# Designing a minibinder for a surface made of loops

Loops pose an awkward chemical problem for a binder. They can expose oily side chains that favor burial right beside backbone groups that need hydrogen bonds once water is pushed away. Our site, on a PrcB C-terminal domain-containing protein from a Clostridiales bacterium, presents this mixture. All structures and outcomes here come from computation, not measurement.

Target sequence: MRGGGRPLTPGFRRVQLTSREPLRFHNLPKYLVFTSAEELGEAYGVSASSAEAGVDWDREFLVVAQREECPTGGYSITIEGLSRPAPEELRVTVSRSDPGPADFVTMVITYPRDVVAVSRRGLEGVRKVTFVDPGGKVLKTVEVDL

The 81-residue starting minibinder: QRRPFFRRLLREGNAVAYRDPDGRIVVGVVYRDADGEVRITERLLPADFVPAADPFARRAQLLEALEPLVERAERELRLAQ

The two are predicted to dock like this:
């Protein structure tokens, strides 16, 4: 019997997605889960060996939140945290930020993205990943086989 | 825009916009002159400028407002050749 039933917060770490081949960044889904290098490569239009995030796919998987094209700097998207509201559900809270009226902005076109590696430990029963905004509104549900 | 110098300013984050303390919009460029010195030039937009609500339309307005600064910088660099 394990230590008294205290819920575990899923472990995650922020990672950088890099690639030897140019990643596709237009017409991408906003919310993604990758359980293998093959899924990652397919989503970004590159070979499975080309895209890297420093992930041990046996122990981890990736969760991605990204925005469509933004007209300037100052836009962001952030995976704020993960929670487990039910045995079959991993919930990912995502926030977005736009520049405010007083913000200094650069006139560069941007494609904001946040990528986290999530430990598989303790998540064996999860069958869906639900992306929500900070108010709890469901943005996307992704079915998974972890 | 199409011009290589302007495209480089945009790509490198050297074309900017912000509001001054009075709420008026300022656009600016940062570039190196022919002597290698950093130049910063700005333009205060008219008080009656109305930024578009759509962010991409607003970007287009601001790029157009940047044009005189970019043209001046290009002219100064050309004359120094």
């Amino acid at each position: 019997m394990r230590g008294g039933g205290r819920p575990l917060t899923p472990g995650f770490r922020r990672v950088q997605l890099t690639s030897r081949e140019p990643l596709r960044f237009h017409n991408l889904p906003k919310y993604l889960v990758f359980t293998s290098a093959e899924e990652l490569g397919e989503a970004y239009g590159v070979s499975a060996s080309s895209a890297e995030a420093g992930v041990d796919w046996d122990r981890e998987f990736l969760v991605v939140a990204q925005r469509e094209e933004c007209p300037t700097g100052g836009y962001s998207i952030t995976i704020e945290g993960l929670s487990r509201p039910a045995p079959e559900e991993l919930r990912v809270t995502v926030s977005r930020s736009d520049p405010g009226p007083a913000d200094f902005v650069t006139m560069v076109i941007t494609y904001p993205r946040d990528v986290v590696a999530v430990s598989r430990r303790g998540l064996e029963g999860v069958r869906k990943v639900t992306f929500v905004d900070p108010g709890g509104k469901v943005l996307k549900t992704v079915e998974v086989d972890l | 825009q199409r011009r290589p110098f302007f495209r480089r300013l945009l790509r490198e984050g050297n074309a900017v916009a912000y509001r001054d303390p009075d709420g008026r919009i300022v656009v600016g460029v940062v570039y190196r002159d022919a002597d290698g010195e950093v130049r910063i030039t700005e333009r205060l937009l008219p008080a009656d400028f109305v930024p578009a609500a759509d962010p991409f339309a607003r970007r287009a307005q601001l790029l157009e407002a940047l044009e005189p600064l970019v043209e001046r910088a290009e002219r100064e660099l050309r004359l120094a050749q």

The binder's first strand lies along the target loop running from Pro101 to Ile109. Its second helix meets both that loop and the target's Glu69, Cys70 and Pro71, while its first helix reaches target Met107. Each candidate is made from, and compared with, the best design so far, called the reference.

## 1. Ala17 to Ile

Changing Ala17 to Ile in the binder's first strand gives a far poorer predicted binder. Alanine's backbone hydrogen-bonds to that of target Val105, whereas the mutant cannot be placed reliably. A branched side chain may crowd this close approach.

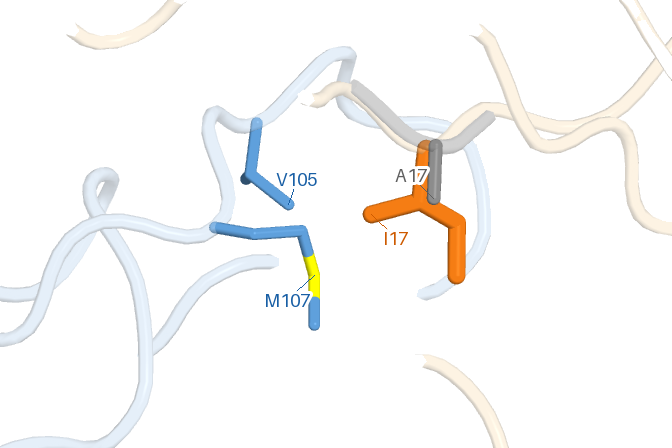
Ala17 to Ile, with the old side chain in gray, the new one in orange, and target Val105 and Met107 in blue. Only one of the repeated predictions is pictured each time, with dashes for its possible hydrogen bonds; the text follows the consensus of the predictions, so the two can differ.

## 2. Val16 to Leu, Arg19 to Phe, Pro55 to Met

This candidate combines Val16 to Leu and Arg19 to Phe in the first strand with Pro55 to Met in the second helix, and it underperforms badly in silico. In the reference, Val16 rests against target Phe104 and Thr106, Arg19 hydrogen-bonds to the backbone of target Pro101, and Pro55 grazes target Pro71 and Tyr75. No dependable complex emerges for the mutant, and no single change can be blamed.

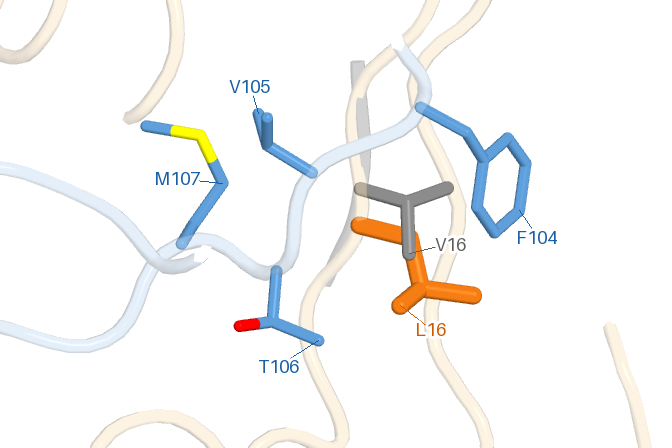
Val16 to Leu beside target Phe104, Val105, Thr106 and Met107.

## 3. Arg59 to Gln

With Arg59 to Gln in the second helix, predicted binding is sharply reduced. Arginine hydrogen-bonds to the backbone of target Pro71 and Met107 and lies against both, as well as Ile109. With glutamine, the binder's position becomes uncertain, perhaps because the shorter side chain cannot bridge the loops.

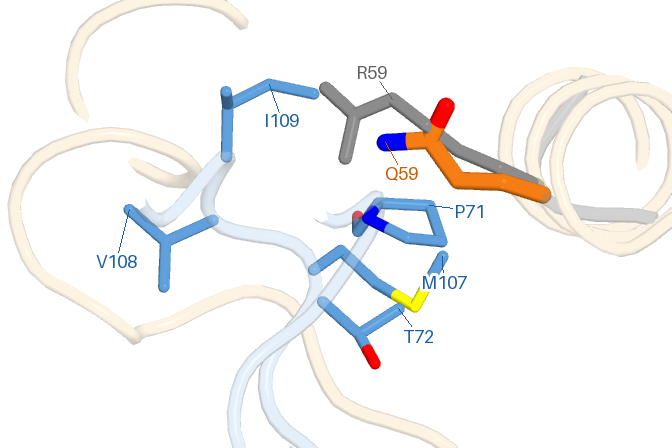
Arg59 to Gln, overlaid on the earlier design's pose, near target Pro71, Met107 and Ile109.

## 4. Tyr18 to Phe

Mutating Tyr18 to Phe in the first strand leaves predicted binding essentially unchanged. Either ring leans on target Phe104, suggesting that the hydroxyl adds little. The starting design remains the reference.

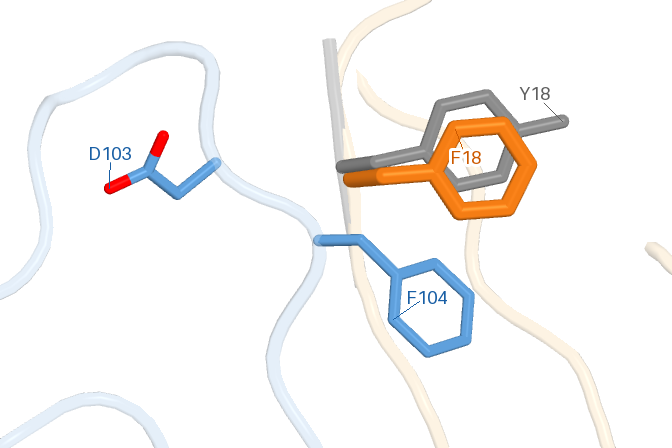
Tyr18 to Phe beside target Asp103 and Phe104.

## 5. Phe56 to Trp

Phe56 to Trp, in the second helix, outperforms the reference in silico. Tryptophan keeps phenylalanine's contacts with target Glu69, Cys70 and Pro71 and also reaches Ile109. Its larger ring system probably covers more nonpolar surface across the loops. This candidate becomes the reference.

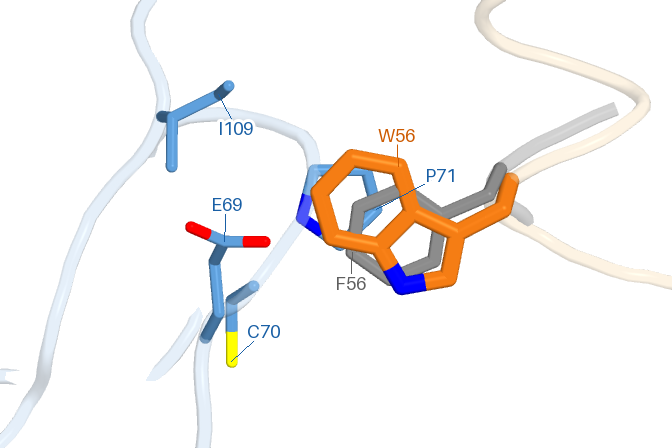
Phe56 to Trp among target Glu69, Cys70, Pro71 and Ile109.

## 6. Val16 to Tyr

With Val16 to Tyr in the first strand, the design is predicted to bind better. Valine touches target Phe104 and Thr106, while tyrosine here touches only Phe104. The contacts alone do not explain the gain, though a favorable meeting of aromatic rings might. Tyr16 joins Trp56 in the reference.

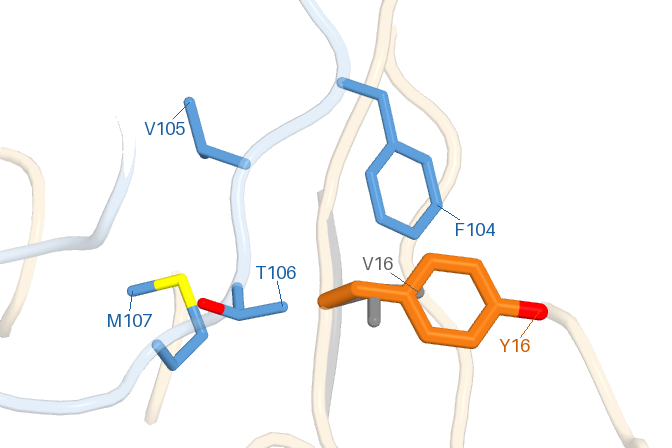
Val16 to Tyr alongside target Phe104, Val105, Thr106 and Met107.

## 7. Tyr16 to Trp, Tyr18 to Phe, Trp56 to Arg

Together, Tyr16 to Trp, Tyr18 to Phe and Trp56 to Arg make the design much less likely to bind, by the model. Both strand positions still meet target Phe104. Arg56 trades tryptophan's broad packing for a salt bridge with target Glu69 and a hydrogen bond to its backbone. That trade is a plausible cause, although Trp16 could also contribute.

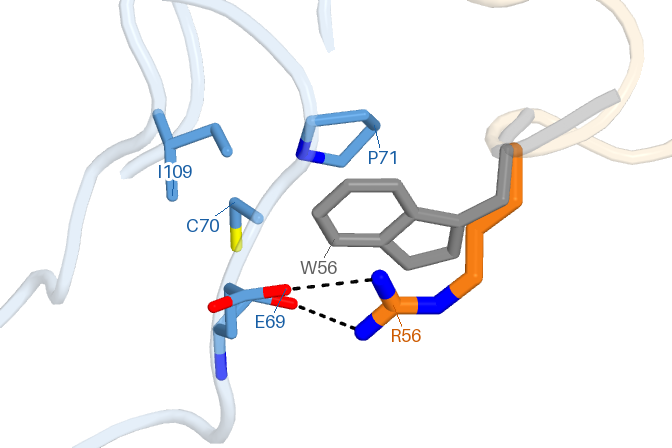
Trp56 to Arg with target Glu69, Cys70, Pro71 and Ile109.

## 8. Trp56 to Phe

Changing Trp56 to Phe yields a poorer predicted binder. The smaller ring no longer reaches target Ile109. Elsewhere, binder Leu10 settles against target Met107, while binder Arg59 loses its packing there. The preference for tryptophan thus holds with either valine or tyrosine at binder position 16.

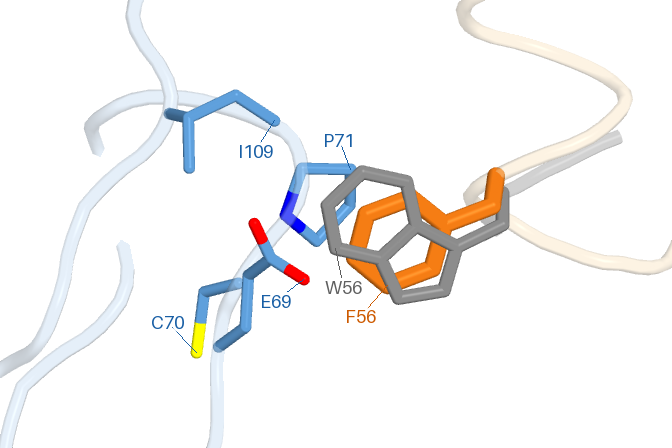
Trp56 to Phe near target Glu69, Cys70, Pro71 and Ile109.

## 9. Ala15 to Met, Tyr16 to Leu, Arg59 to Trp

A candidate carrying Ala15 to Met, Tyr16 to Leu and Arg59 to Trp is predicted to bind far worse. In the reference's first strand, Ala15 touches target Met107 and pairs with its backbone, and Tyr16 meets target Phe104, while the helix's Arg59 links the loops. The mutant has no convincing placement, so the effects cannot be separated.

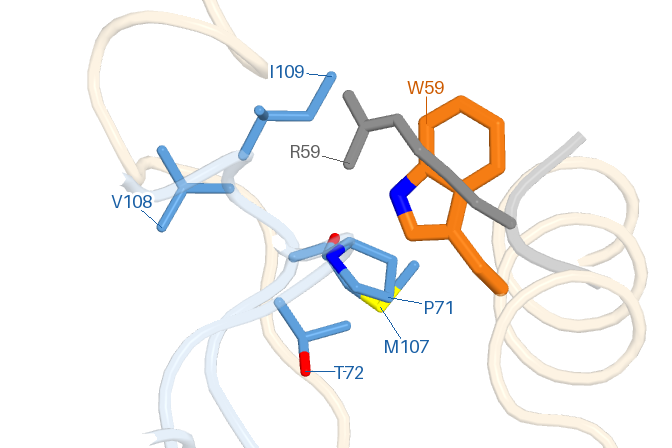
Arg59 to Trp beside target Pro71, Met107 and Ile109.

## 10. Tyr18 to Glu

After Tyr18 to Glu, predicted binding is about the same. Glutamate still lies against target Phe104, presumably through the carbon portion of its side chain. This strand position apparently needs no ring, and the reference keeps its tyrosine.

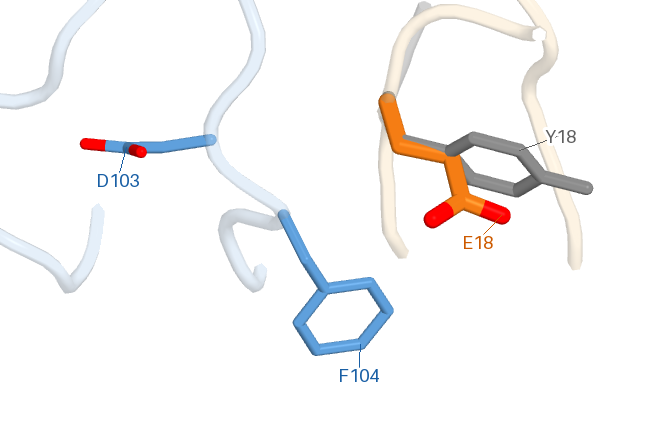
Tyr18 to Glu next to target Asp103 and Phe104.

## 11. Leu66 to Arg

Leu66 to Arg, in the second helix, greatly reduces predicted binding. Leucine only brushes target Met107, and arginine makes no consistent contact, so the contacts hardly account for the drop. A charge here may disturb the binder's own packing or the oily surroundings of that methionine.

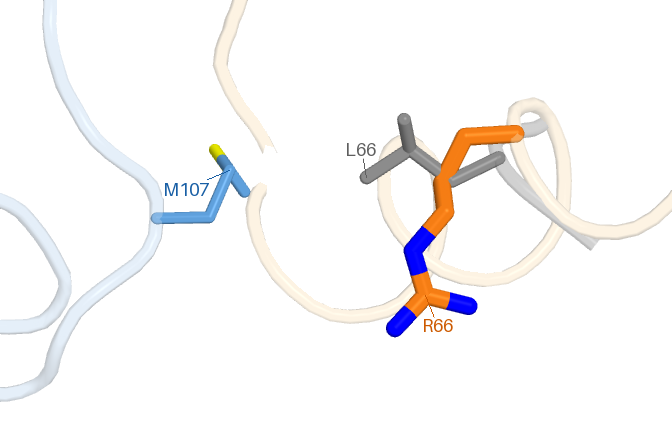
Leu66 to Arg near target Met107.

## 12. Leu10 to Ile, Ile25 to Val, Leu62 to Tyr

Combining Leu10 to Ile in the first helix, Ile25 to Val in the second strand and Leu62 to Tyr in the second helix improves predicted binding. Where Leu10 skims target Met107 and Val108, Ile10 sits against Met107. Tyr62 retains leucine's contact with that methionine, binder Arg59 stops packing against it, and position 25 has no stable target contact before or after.

A better fit around target Met107 may be responsible, but no mutation can be credited individually. All three enter the reference.

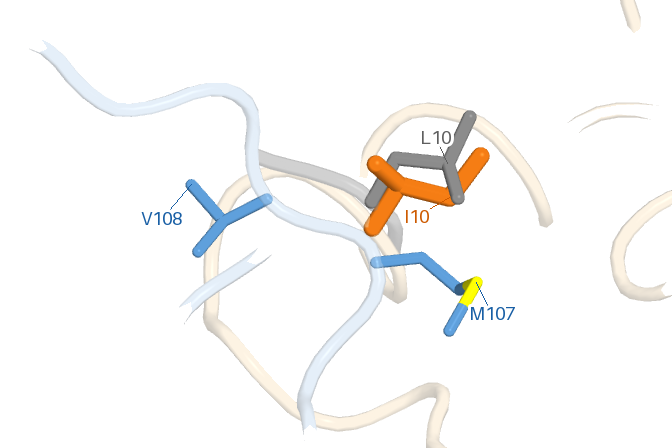
Leu10 to Ile beside target Met107 and Val108.

## 13. Ala15 to Met, Tyr18 to Phe, Trp56 to Arg

With Ala15 to Met, Tyr18 to Phe and Trp56 to Arg, the design underperforms in silico. The strand contacts persist, and binder Arg59 gains contact with target Thr72. Arg56 hydrogen-bonds to the backbone of target Glu69 and touches Pro71, but gives up Cys70 and Ile109. Lost aromatic packing is again a likely contributor.

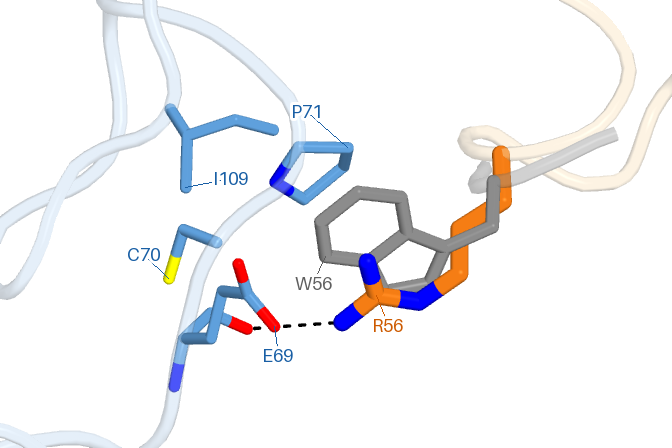
Trp56 to Arg among target Glu69, Cys70, Pro71 and Ile109.

## 14. Ala15 to Val

Ala15 to Val makes no appreciable difference to predicted binding. Valine preserves both the backbone hydrogen bond and the packing with target Met107, so there seems to be room for a little extra bulk on this part of the strand. Alanine stays in the reference.

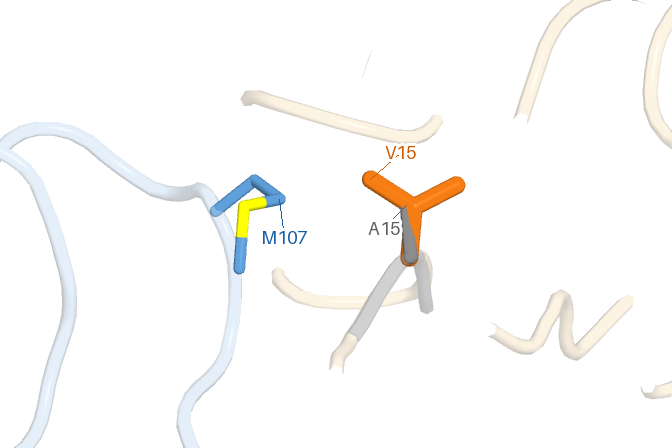
Ala15 to Val next to target Met107.

## 15. Arg59 to Phe

Mutating Arg59 to Phe makes the design less likely to bind, by the model. The ring keeps contact with target Pro71 and Ile109 and adds packing against Thr72 and Met107, but it cannot donate arginine's hydrogen bonds to the target backbone. Wider packing appears not to compensate for them.

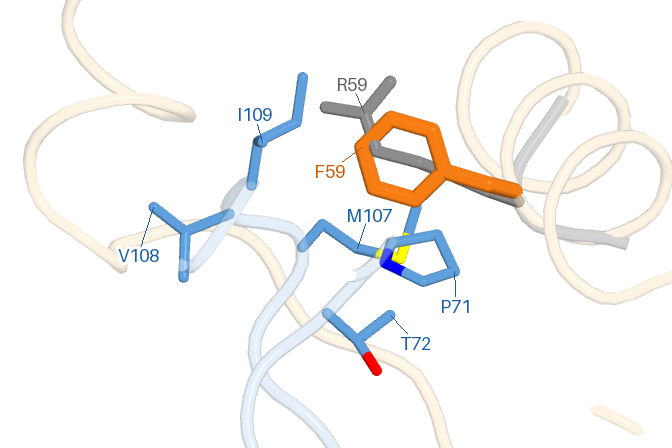
Arg59 to Phe with target Pro71, Thr72, Met107 and Ile109.

## 16. Ala17 to Met, Trp56 to Leu, Arg59 to Val

The combination of Ala17 to Met, Trp56 to Leu and Arg59 to Val is a much poorer predicted binder. It enlarges the residue paired with target Val105 and shrinks both helix residues that span target Pro71 and Ile109. Any of these changes could hurt, and the model offers no trustworthy arrangement to inspect.

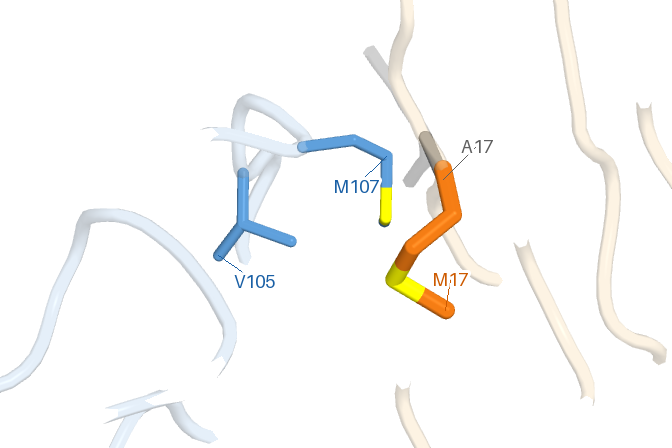
Ala17 to Met beside target Val105 and Met107.

## 17. Ile10 to Gln, Ala15 to Met, Trp56 to Arg

When Ile10 to Gln accompanies Ala15 to Met and Trp56 to Arg, predicted binding is steeply reduced. Met15 and Arg56 make the same contacts as in candidate 13. Gln10 still touches target Met107 and now hydrogen-bonds to its backbone, while binder Arg59 loses its own bond there. The larger drop than in candidate 13 suggests that glutamine suits this oily spot poorly, though the candidates also differ at position 18.

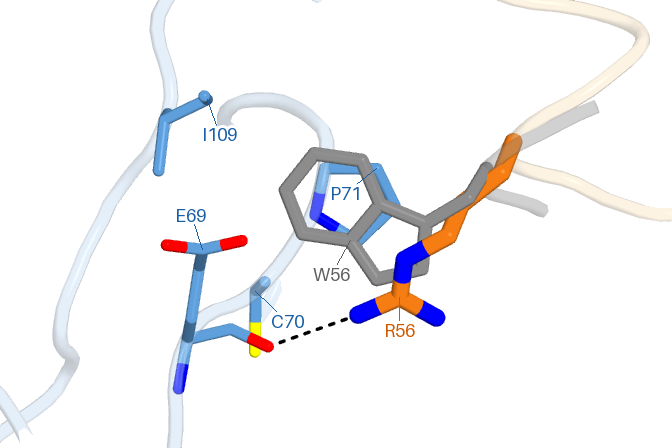
Trp56 to Arg alongside target Glu69, Cys70, Pro71 and Ile109.

## 18. Arg11 to Glu

Arg11 to Glu, in the first helix, performs on a par with the reference in silico. Either side chain only grazes target Val108, which may explain why reversing the charge matters so little. The mutation is not kept.

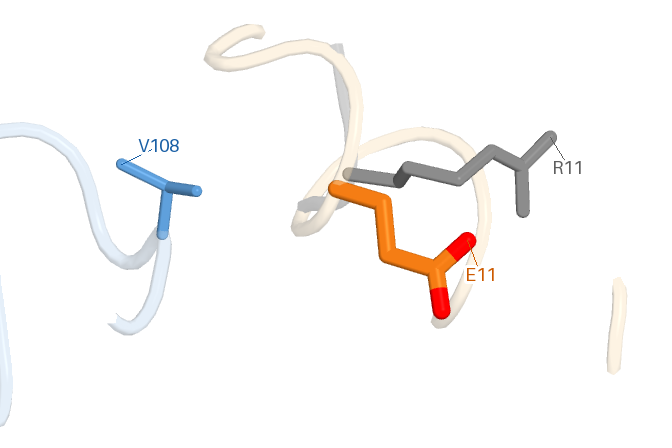
Arg11 to Glu near target Val108.

## The final design

Candidate 12 is the best overall, carrying Leu10 to Ile, Val16 to Tyr, Ile25 to Val, Phe56 to Trp and Leu62 to Tyr. It is predicted to bind far better than the start. In its confidently modelled interface, Tyr16 touches target Thr106 as well as Phe104, and Arg19 lies against target Pro101 and Ala102.

Final sequence: QRRPFFRRLIREGNAYAYRDPDGRVVVGVVYRDADGEVRITERLLPADFVPAADPWARRAQYLEALEPLVERAERELRLAQ

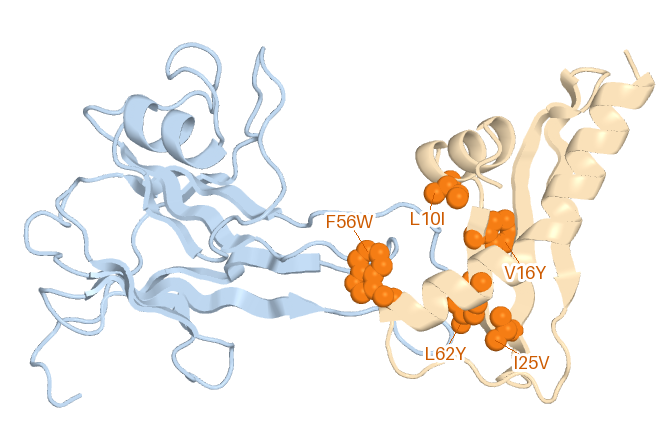
The final complex, with the target in pale blue, the binder in pale orange and side chains that differ from the start as orange spheres.

## What this target wants from a binder

The predictions favor a strand whose positions 15 and 17 pair with the backbone of target Met107 and Val105, with binder Arg19 hydrogen-bonding to target Pro101. Alanine is the safest choice at 17, while 15 also accepts valine. Beside target Phe104, tyrosine is preferred to valine at binder position 16, and position 18 tolerates a ring or glutamate.

They also favor a largely hydrophobic enclosure for target Met107, supplied here by binder Ile10, Ala15, Tyr62 and Leu63, with Leu66 at the edge. Across the target's loops, binder position 56 does best with tryptophan's broad face, and position 59 with arginine's reach and hydrogen bond donors.

The changes to avoid in the binder are bulk at 17, replacement of Arg59, arginine at 66 and a smaller ring at 56. Arginine at 56 and glutamine at 10 also look unfavorable despite their new hydrogen bonds, although both appear only alongside other mutations.